The surface of glycerate kinase that the binder covered was mostly helical and rich in acidic side chains. Glutamate and aspartate residues bordered a small nonpolar patch of valine, proline and tyrosine. The binder was a helical minibinder of 83 residues.

Target sequence: MFDDVMKKIADFLENTPKDIYEFSIWLEDTLVDDYDAMAAEQPRATYLLGQEVPDICASAEPGMKAEEVAEFKRQLKVEYDKALLFVV

Starting binder: QSIEELVDLIVKNFPRFIKRRGLSREIIRDAVRFILNGETEDDFVEFFRRSRGGSAEEAASIFKMVKFLLQQVLEKLRLEAQQ

Co-folded model of the target and the binder:
């Protein structure tokens, strides 16, 4: 569960679709619905994702401008990298 | 923090999620009450089935969603108190 989620985030950052809204919905839902399963695998990394990433996802709207997409990606990258430091 | 204050914070901090997942303020309040009273997901499922006529799957999903939302709100409050 945790590894699959992290891989999908990494794939998104590497190959970002033009419209990020659907990804933001998927990620928000995943962090809520699958939190316990992710935390069972990676307690500290999952806690860190849960702190910031839902708020980042909530900022996304359909049809965001390129500079807004770039800022979304920058924020998500920060949290992704932070979480990776605590994978056990 | 009263239940109403926690429900207010949940609604304030997760408005897109709450709207999109169809969570009413009333069901959030019920779930928060169960969680804070130490009652289980199964207890909430039985309550929800009796009071709302919904499915066990729907009730379990609601409990898990609100558990996450409450957890995040409580953690934000804890971190603010450290300042």
């Amino acid at each position: 569960m945790f590894d699959d989620v992290m891989k999908k985030i990494a794939d998104f950052l590497e190959n970002t679709p033009k419209d990020i809204y659907e990804f933001s919905i998927w990620l928000e839902d995943t962090l809520v619905d699958d939190y316990d399963a992710m935390a069972a695998e990676q307690p500290r990394a999952t806690y860190l994702l849960g702190q910031e990433v839902p708020d980042i996802c909530a900022s996304a709207e359909p049809g965001m401008k390129a500079e807004e997409v770039a800022e979304f990606k920058r924020q998500l990258k920060v949290e992704y990298d932070k979480a990776l430091l605590f994978v056990v | 923090q009263s239940i109403e204050e926690l429900v207010d914070l949940i609604v304030k901090n997760f408005p897109r999620f709450i709207k999109r997942r169809g969570l009413s303020r009333e069901i959030i309040r019920d779930a928060v009450r169960f969680i804070l009273n130490g009652e289980t997901e199964d207890d909430f499922v039985e309550f929800f089935r009796r009071s709302r006529g919904g499915s066990a799957e729907e009730a379990a999903s609601i409990f898990k969603m609100v558990k996450f939302l409450l957890q995040q709100v409580l953690e934000k409050l804890r971190l603010e108190a450290q300042q």

All structures and binding outcomes here were computed predictions, and none was measured.

In the starting model, binder helix 2 presented R16, F17, R20 and R21 to the target stretch from S24 to D33. Binder helix 5 laid M65 and F68 against target V32, while its K67 and K76 paired with target D36 and D55, respectively. Each candidate was made from the current lead, the best design up to that point.

The first candidate, Q72Y, ranked higher than the start. The glutamine, on helix 5, had only grazed target Y35, G50 and Q51, whereas the tyrosine rested on target P54 and hydrogen bonded to D55. Binder F14 and F68 also gained packing, against target P54 and L31 respectively, although binder K76 lost its salt bridge to D55. An aromatic ring suits the nonpolar face of a proline, and the fuller packing probably outweighed that loss. This candidate became the current lead.

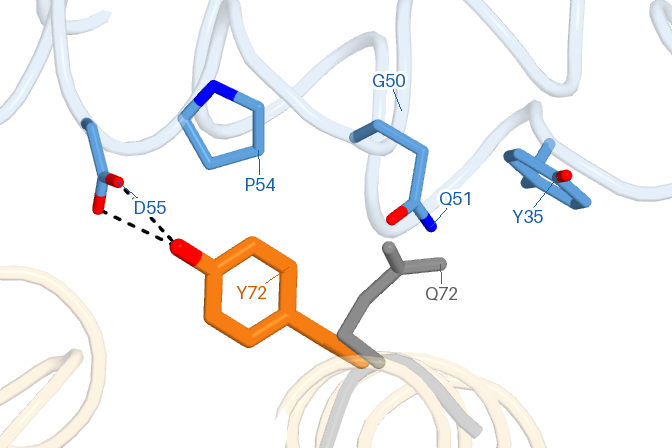
Q72Y beside target Y35, P54 and D55, with the old side chain gray, the new one orange and target residues blue. Dashes in these pictures mark polar contacts in a single prediction; the text counts only contacts that most of the models share.

R16K+R21V, both on helix 2, ranked far lower than the current lead. Binder R16 had bonded to target S24, E28 and the C57 backbone; the lysine turned instead to target D55 and S59 as the binder shifted. Valine could not replace the salt bridges from binder R21 to target D29 and D33. Removing a positive charge from this acidic edge may have been costly, but the two mutations were not separated.

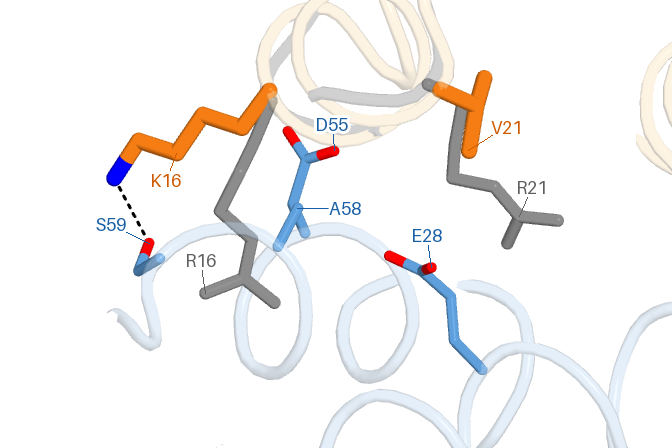
R16K+R21V near target E28, D55 and S59, with the old binder laid onto the new pose.

On helix 1, N13Q was predicted to impair binding. The longer amide turned a marginal contact with target D55 into a hydrogen bond, while binder K67 lost its salt bridge to target D36. This exchange did not clearly explain the decline.

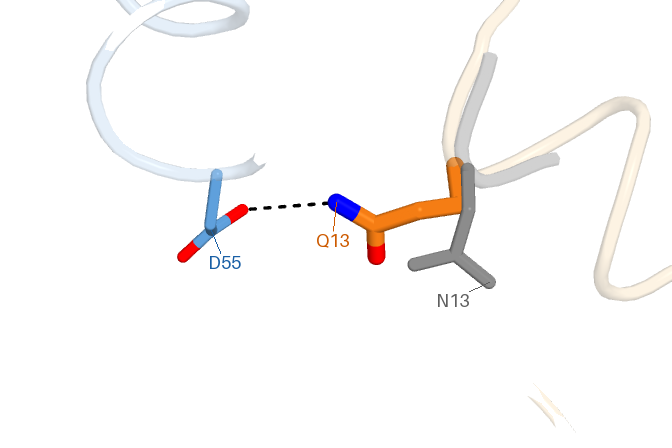
N13Q next to target D55.

The candidate F17W+R20M ranked far lower. In the current lead, binder F17 lay against target E28, D29 and V32, and binder R20 paired with both of those acids. The variant could not be placed on the target with confidence, so its contacts were unknown. A bulkier ring, a missing charge or both could have been responsible.

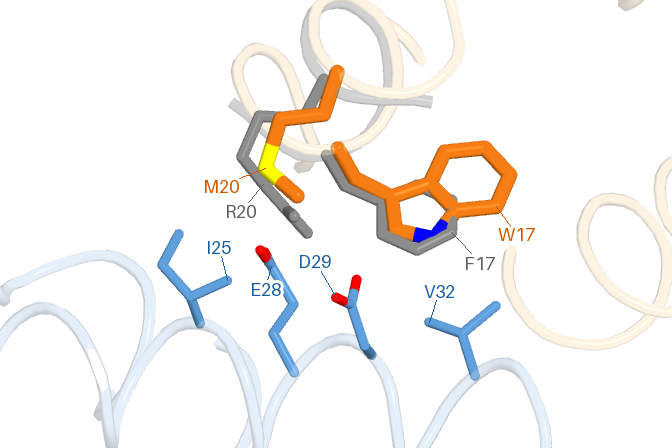
F17W+R20M laid onto the earlier design's pose, near target I25, E28, D29 and V32.

K64R left the ranking essentially unchanged and was not kept. Neither lysine nor arginine at this helix 5 position made a lasting contact with the target, so swapping one cation for another presumably mattered little.

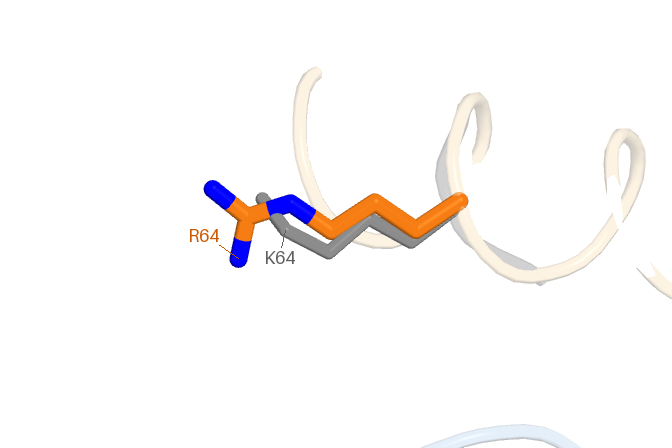
K64R, with no target residue close enough to be drawn.

R16Y also ranked about level with the current lead. The arginine's network around target S24, E28 and C57 gave way to packing and a backbone hydrogen bond with target D55. The binder shifted, and its R20 took over the bonding to target S24, while salt bridges to target D29, D33 and D36 were lost. The new arrangement apparently compensated for the old one, but the mutation was not carried forward.

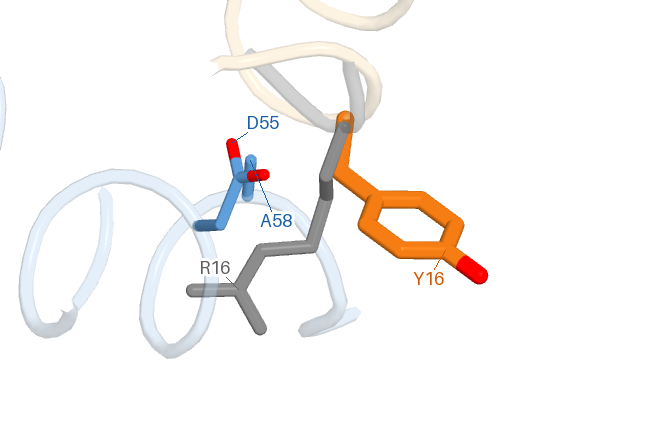
R16Y near target D55 and A58, with the old binder laid onto the new pose.

F68M was predicted to impair binding severely. From helix 5, the phenylalanine had spanned target L31, V32, Y35 and P54, while methionine kept only V32 and Y35. Both side chains are hydrophobic, which suggested that this patch needed the breadth and rigidity of the ring.

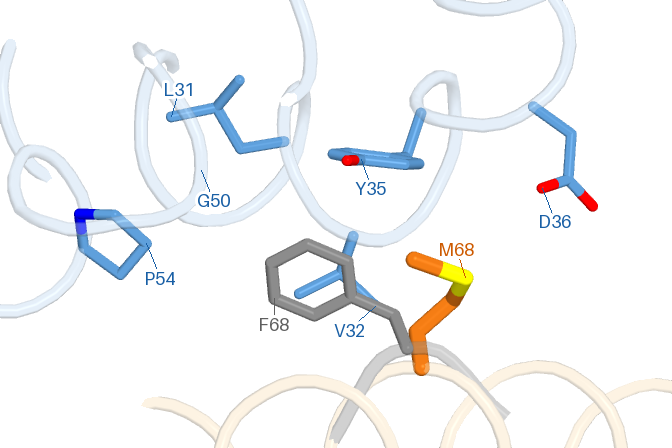
F68M among target L31, V32, Y35 and P54.

With R16P+F17Y, the design fell far down the ranking. The proline touched target D55 but reproduced none of the arginine's polar bonds, and the tyrosine lay on target E28 and P54 in a shifted pose. Binder M65 left target V32, and salt bridges to target D29 and D33 disappeared. Proline may also have disturbed helix 2, although its effect could not be told apart from that of the added hydroxyl.

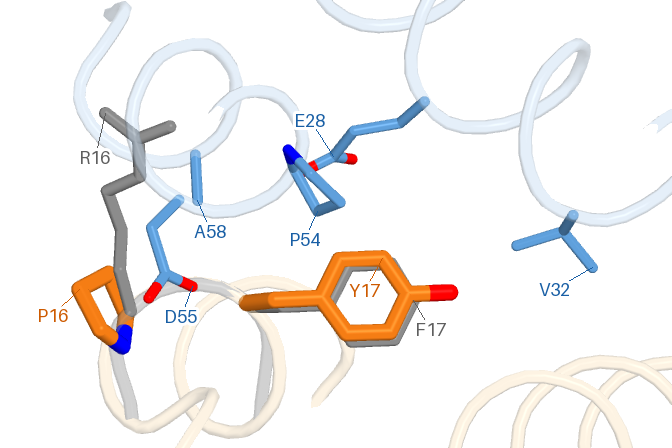
R16P+F17Y near target E28, P54 and D55, with the old binder laid onto the new pose.

F68K+Y72N likewise ranked far lower. The lysine reached target V32 and the D33 backbone but left the rest of the nonpolar patch. The asparagine merely brushed target Y35, giving up the tyrosine's hold on target P54 and D55. Without either ring, helix 5 probably covered this surface poorly.

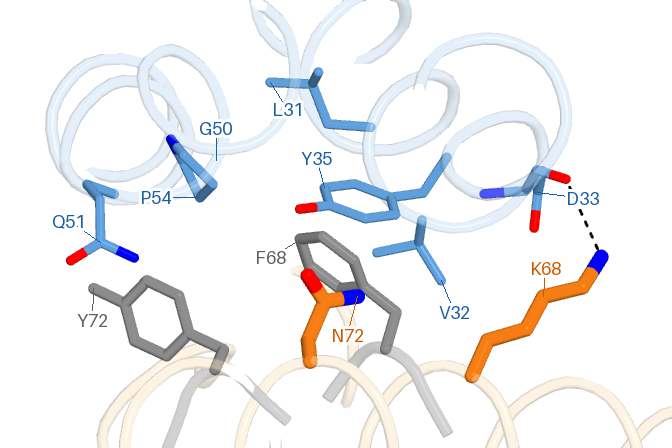
F68K+Y72N near target V32, D33, Y35 and P54.

A large impairment of binding was predicted for K67Q+Y72R. The neutral glutamine lost the lysine's salt bridge to target D36. The arginine bonded to the backbone of target G50 in place of the tyrosine's contacts with target P54 and D55. A flexible cation seemed a poor substitute for the ring, though either mutation could have contributed.

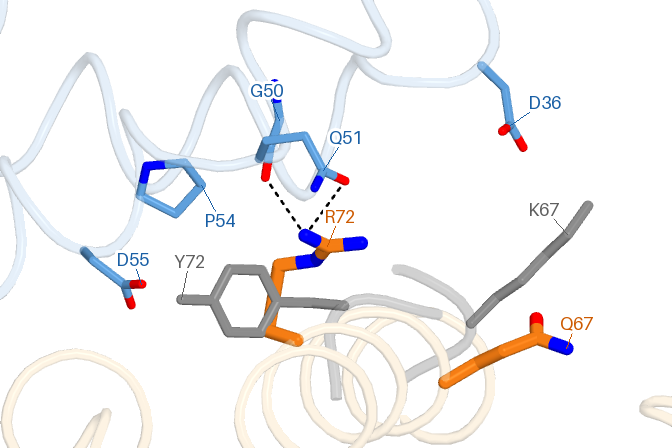
K67Q+Y72R near target D36, G50, P54 and D55.

F17A+E75D, which shortened a side chain on each of helices 2 and 5, ranked far below the current lead. The alanine sat by target P54 and D55, abandoning the ring's packing on target E28, D29 and V32. The aspartate still touched target Y47 but no longer hydrogen bonded to it or reached target Q51. Lost reach at either site was a plausible cause.

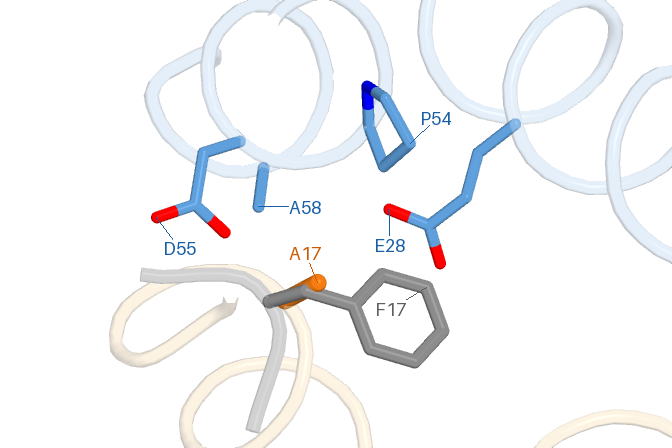
F17A near target E28, P54 and D55, with the old binder laid onto the new pose.

R20M on its own was predicted to impair binding greatly. Methionine preserved the arginine's packing against target I25 but could not form its salt bridges to target E28 and D29. Because the nonpolar contact survived, the comparison pointed to the charged guanidinium group as the valuable part of binder R20.

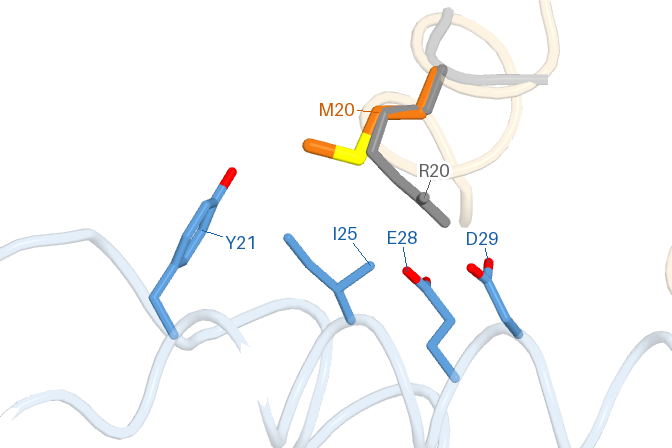
R20M beside target I25, E28 and D29.

The helix 5 mutation L69Q ranked lower. Glutamine made closer contact with target V32 than leucine had, but neighboring packing was rearranged: binder F14 moved from target P54 to V32, and binder F17 left target E28. A polar amide may have fitted badly among these nonpolar groups, even though the leucine had hardly met the target.

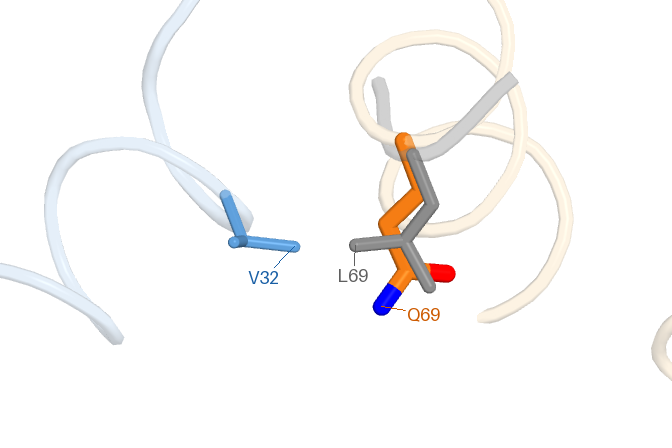
L69Q next to target V32.

R16K+R21E ranked far lower. No reliable bound arrangement emerged to compare with the arginines' former bonds to target S24, E28, D29 and D33. In the earlier pose, the new glutamate would have faced target D29 and D33, so charge repulsion was a reasonable inference, though its share was not isolated.

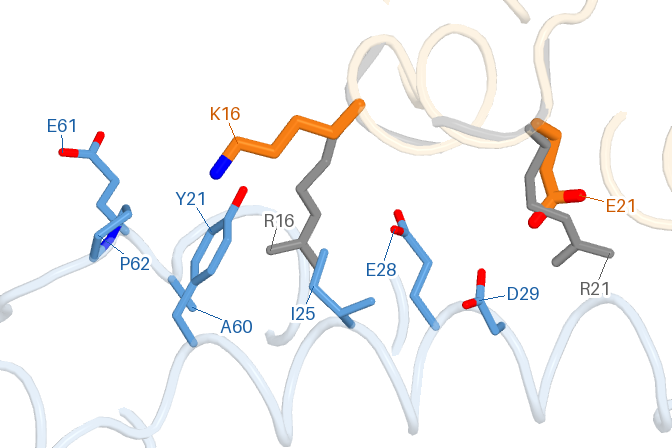
R16K+R21E laid onto the earlier design's pose, near target Y21, I25, E28 and D29.

For R20H, the prediction was again a severe impairment of binding. Histidine kept the contact with target I25 and hydrogen bonded to D29, but the salt bridges were gone and binder F68 slipped off target L31. Shorter than arginine and usually neutral, histidine appeared to share methionine's inability to pair with target E28.

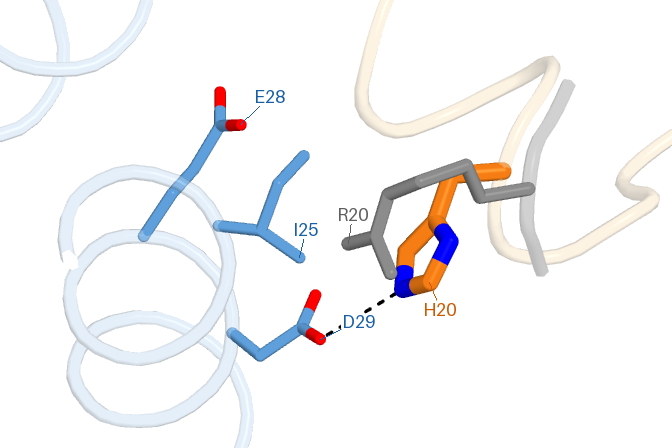
R20H beside target I25, E28 and D29.

K67N+K76Q ranked far beneath the current lead. The asparagine lost touch with target D36, and the glutamine only skimmed target Q51, where binder K76 had bonded to the backbone while pairing with target E52. Taking two positive charges from helix 5 probably reduced its attraction to this acidic surface.

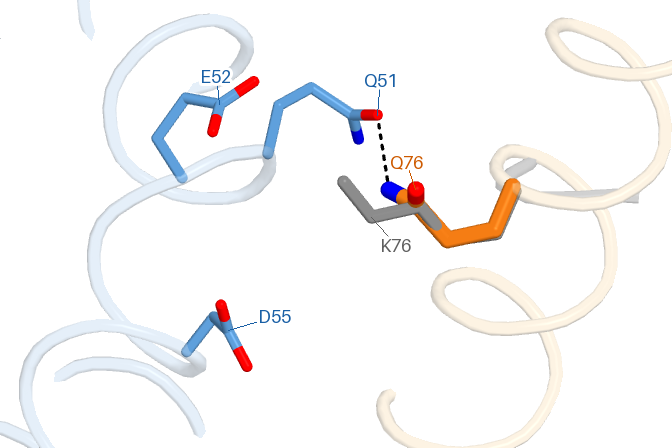
K76Q near target Q51, E52 and D55.

M65R+F68V was predicted to impair binding sharply. The arginine retained the methionine's contact with target V32 and added salt bridges to target D29 and D33. The valine, however, reached only V32 of the patch that the ring had covered, and the binder shifted, taking its F14 off target P54. The result agreed with the other replacements of binder F68, although the arginine was never tested alone.

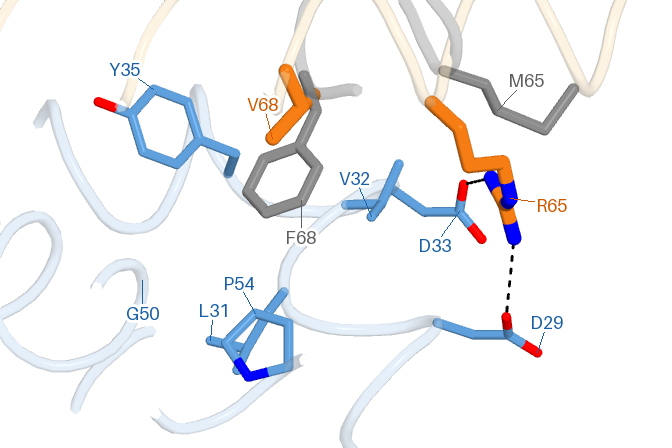
M65R+F68V near target D29, V32, D33, Y35 and P54.

N13Q+R16K ranked higher and became the current lead. Where the asparagine had scarcely reached target D55, the glutamine bonded to the backbone of target Q51. The lysine left the arginine's site around target S24 and E28 to lie against target D55 and hydrogen bond to S59. In the shifted pose, binder F17 gained target P54 and D55, and binder R20 took over target S24, at the price of salt bridges to target D29, D33 and D36. N13Q alone had ranked lower, so its effect apparently depended on its partner. R16K was never tested alone, and its earlier pairings had both removed binder R21, so the gain could be assigned only to the pair.

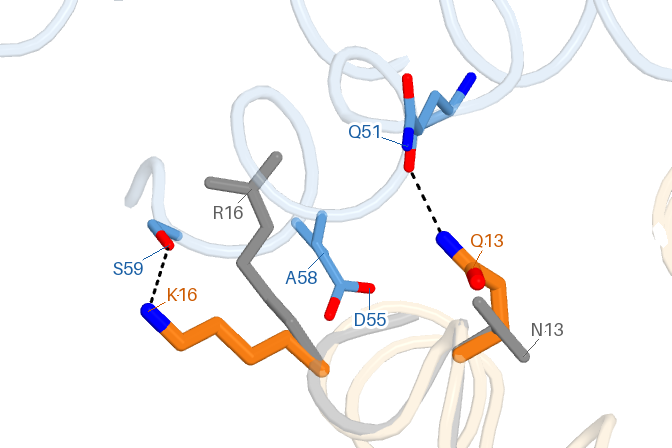
N13Q+R16K near target Q51, D55 and S59, with the old binder laid onto the new pose.

The best design overall thus carried N13Q+R16K+Q72Y. It ranked far higher than the start, and its interface was predicted with confidence.

Final binder: QSIEELVDLIVKQFPKFIKRRGLSREIIRDAVRFILNGETEDDFVEFFRRSRGGSAEEAASIFKMVKFLLQYVLEKLRLEAQQ

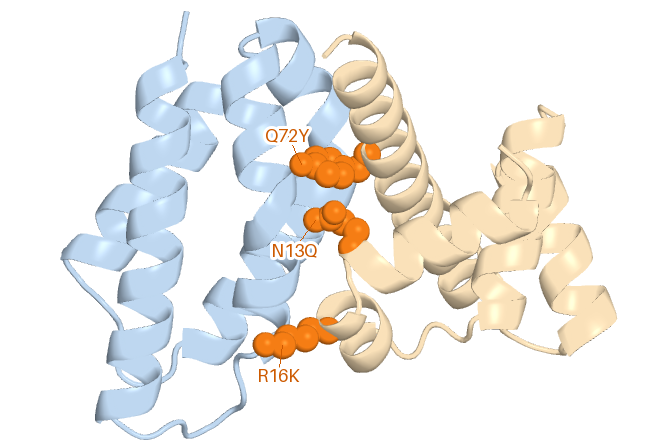
The whole final complex, with the target pale blue, the binder pale orange and the side chains changed by N13Q+R16K+Q72Y as orange spheres.

Against this target, the predictions favored an aromatic center with a positively charged rim. Binder F68 spanned target L31, V32, Y35 and P54, supported by binder F14, F17 and M65, while binder Y72 settled against target Y35, Y47, G50 and Q51. At the rim, they favored arginine at binder positions 20 and 21, facing target E28 and D29. Binder position 16 was more tolerant, and did best as lysine together with glutamine at 13. Changes to avoid were removing the ring at binder position 68, neutralizing 20 and putting a polar amide at 69. On the weaker evidence of paired mutations, the predictions also disfavored replacing binder F17, R21 or Y72, or stripping the charges from binder K67 and K76 together.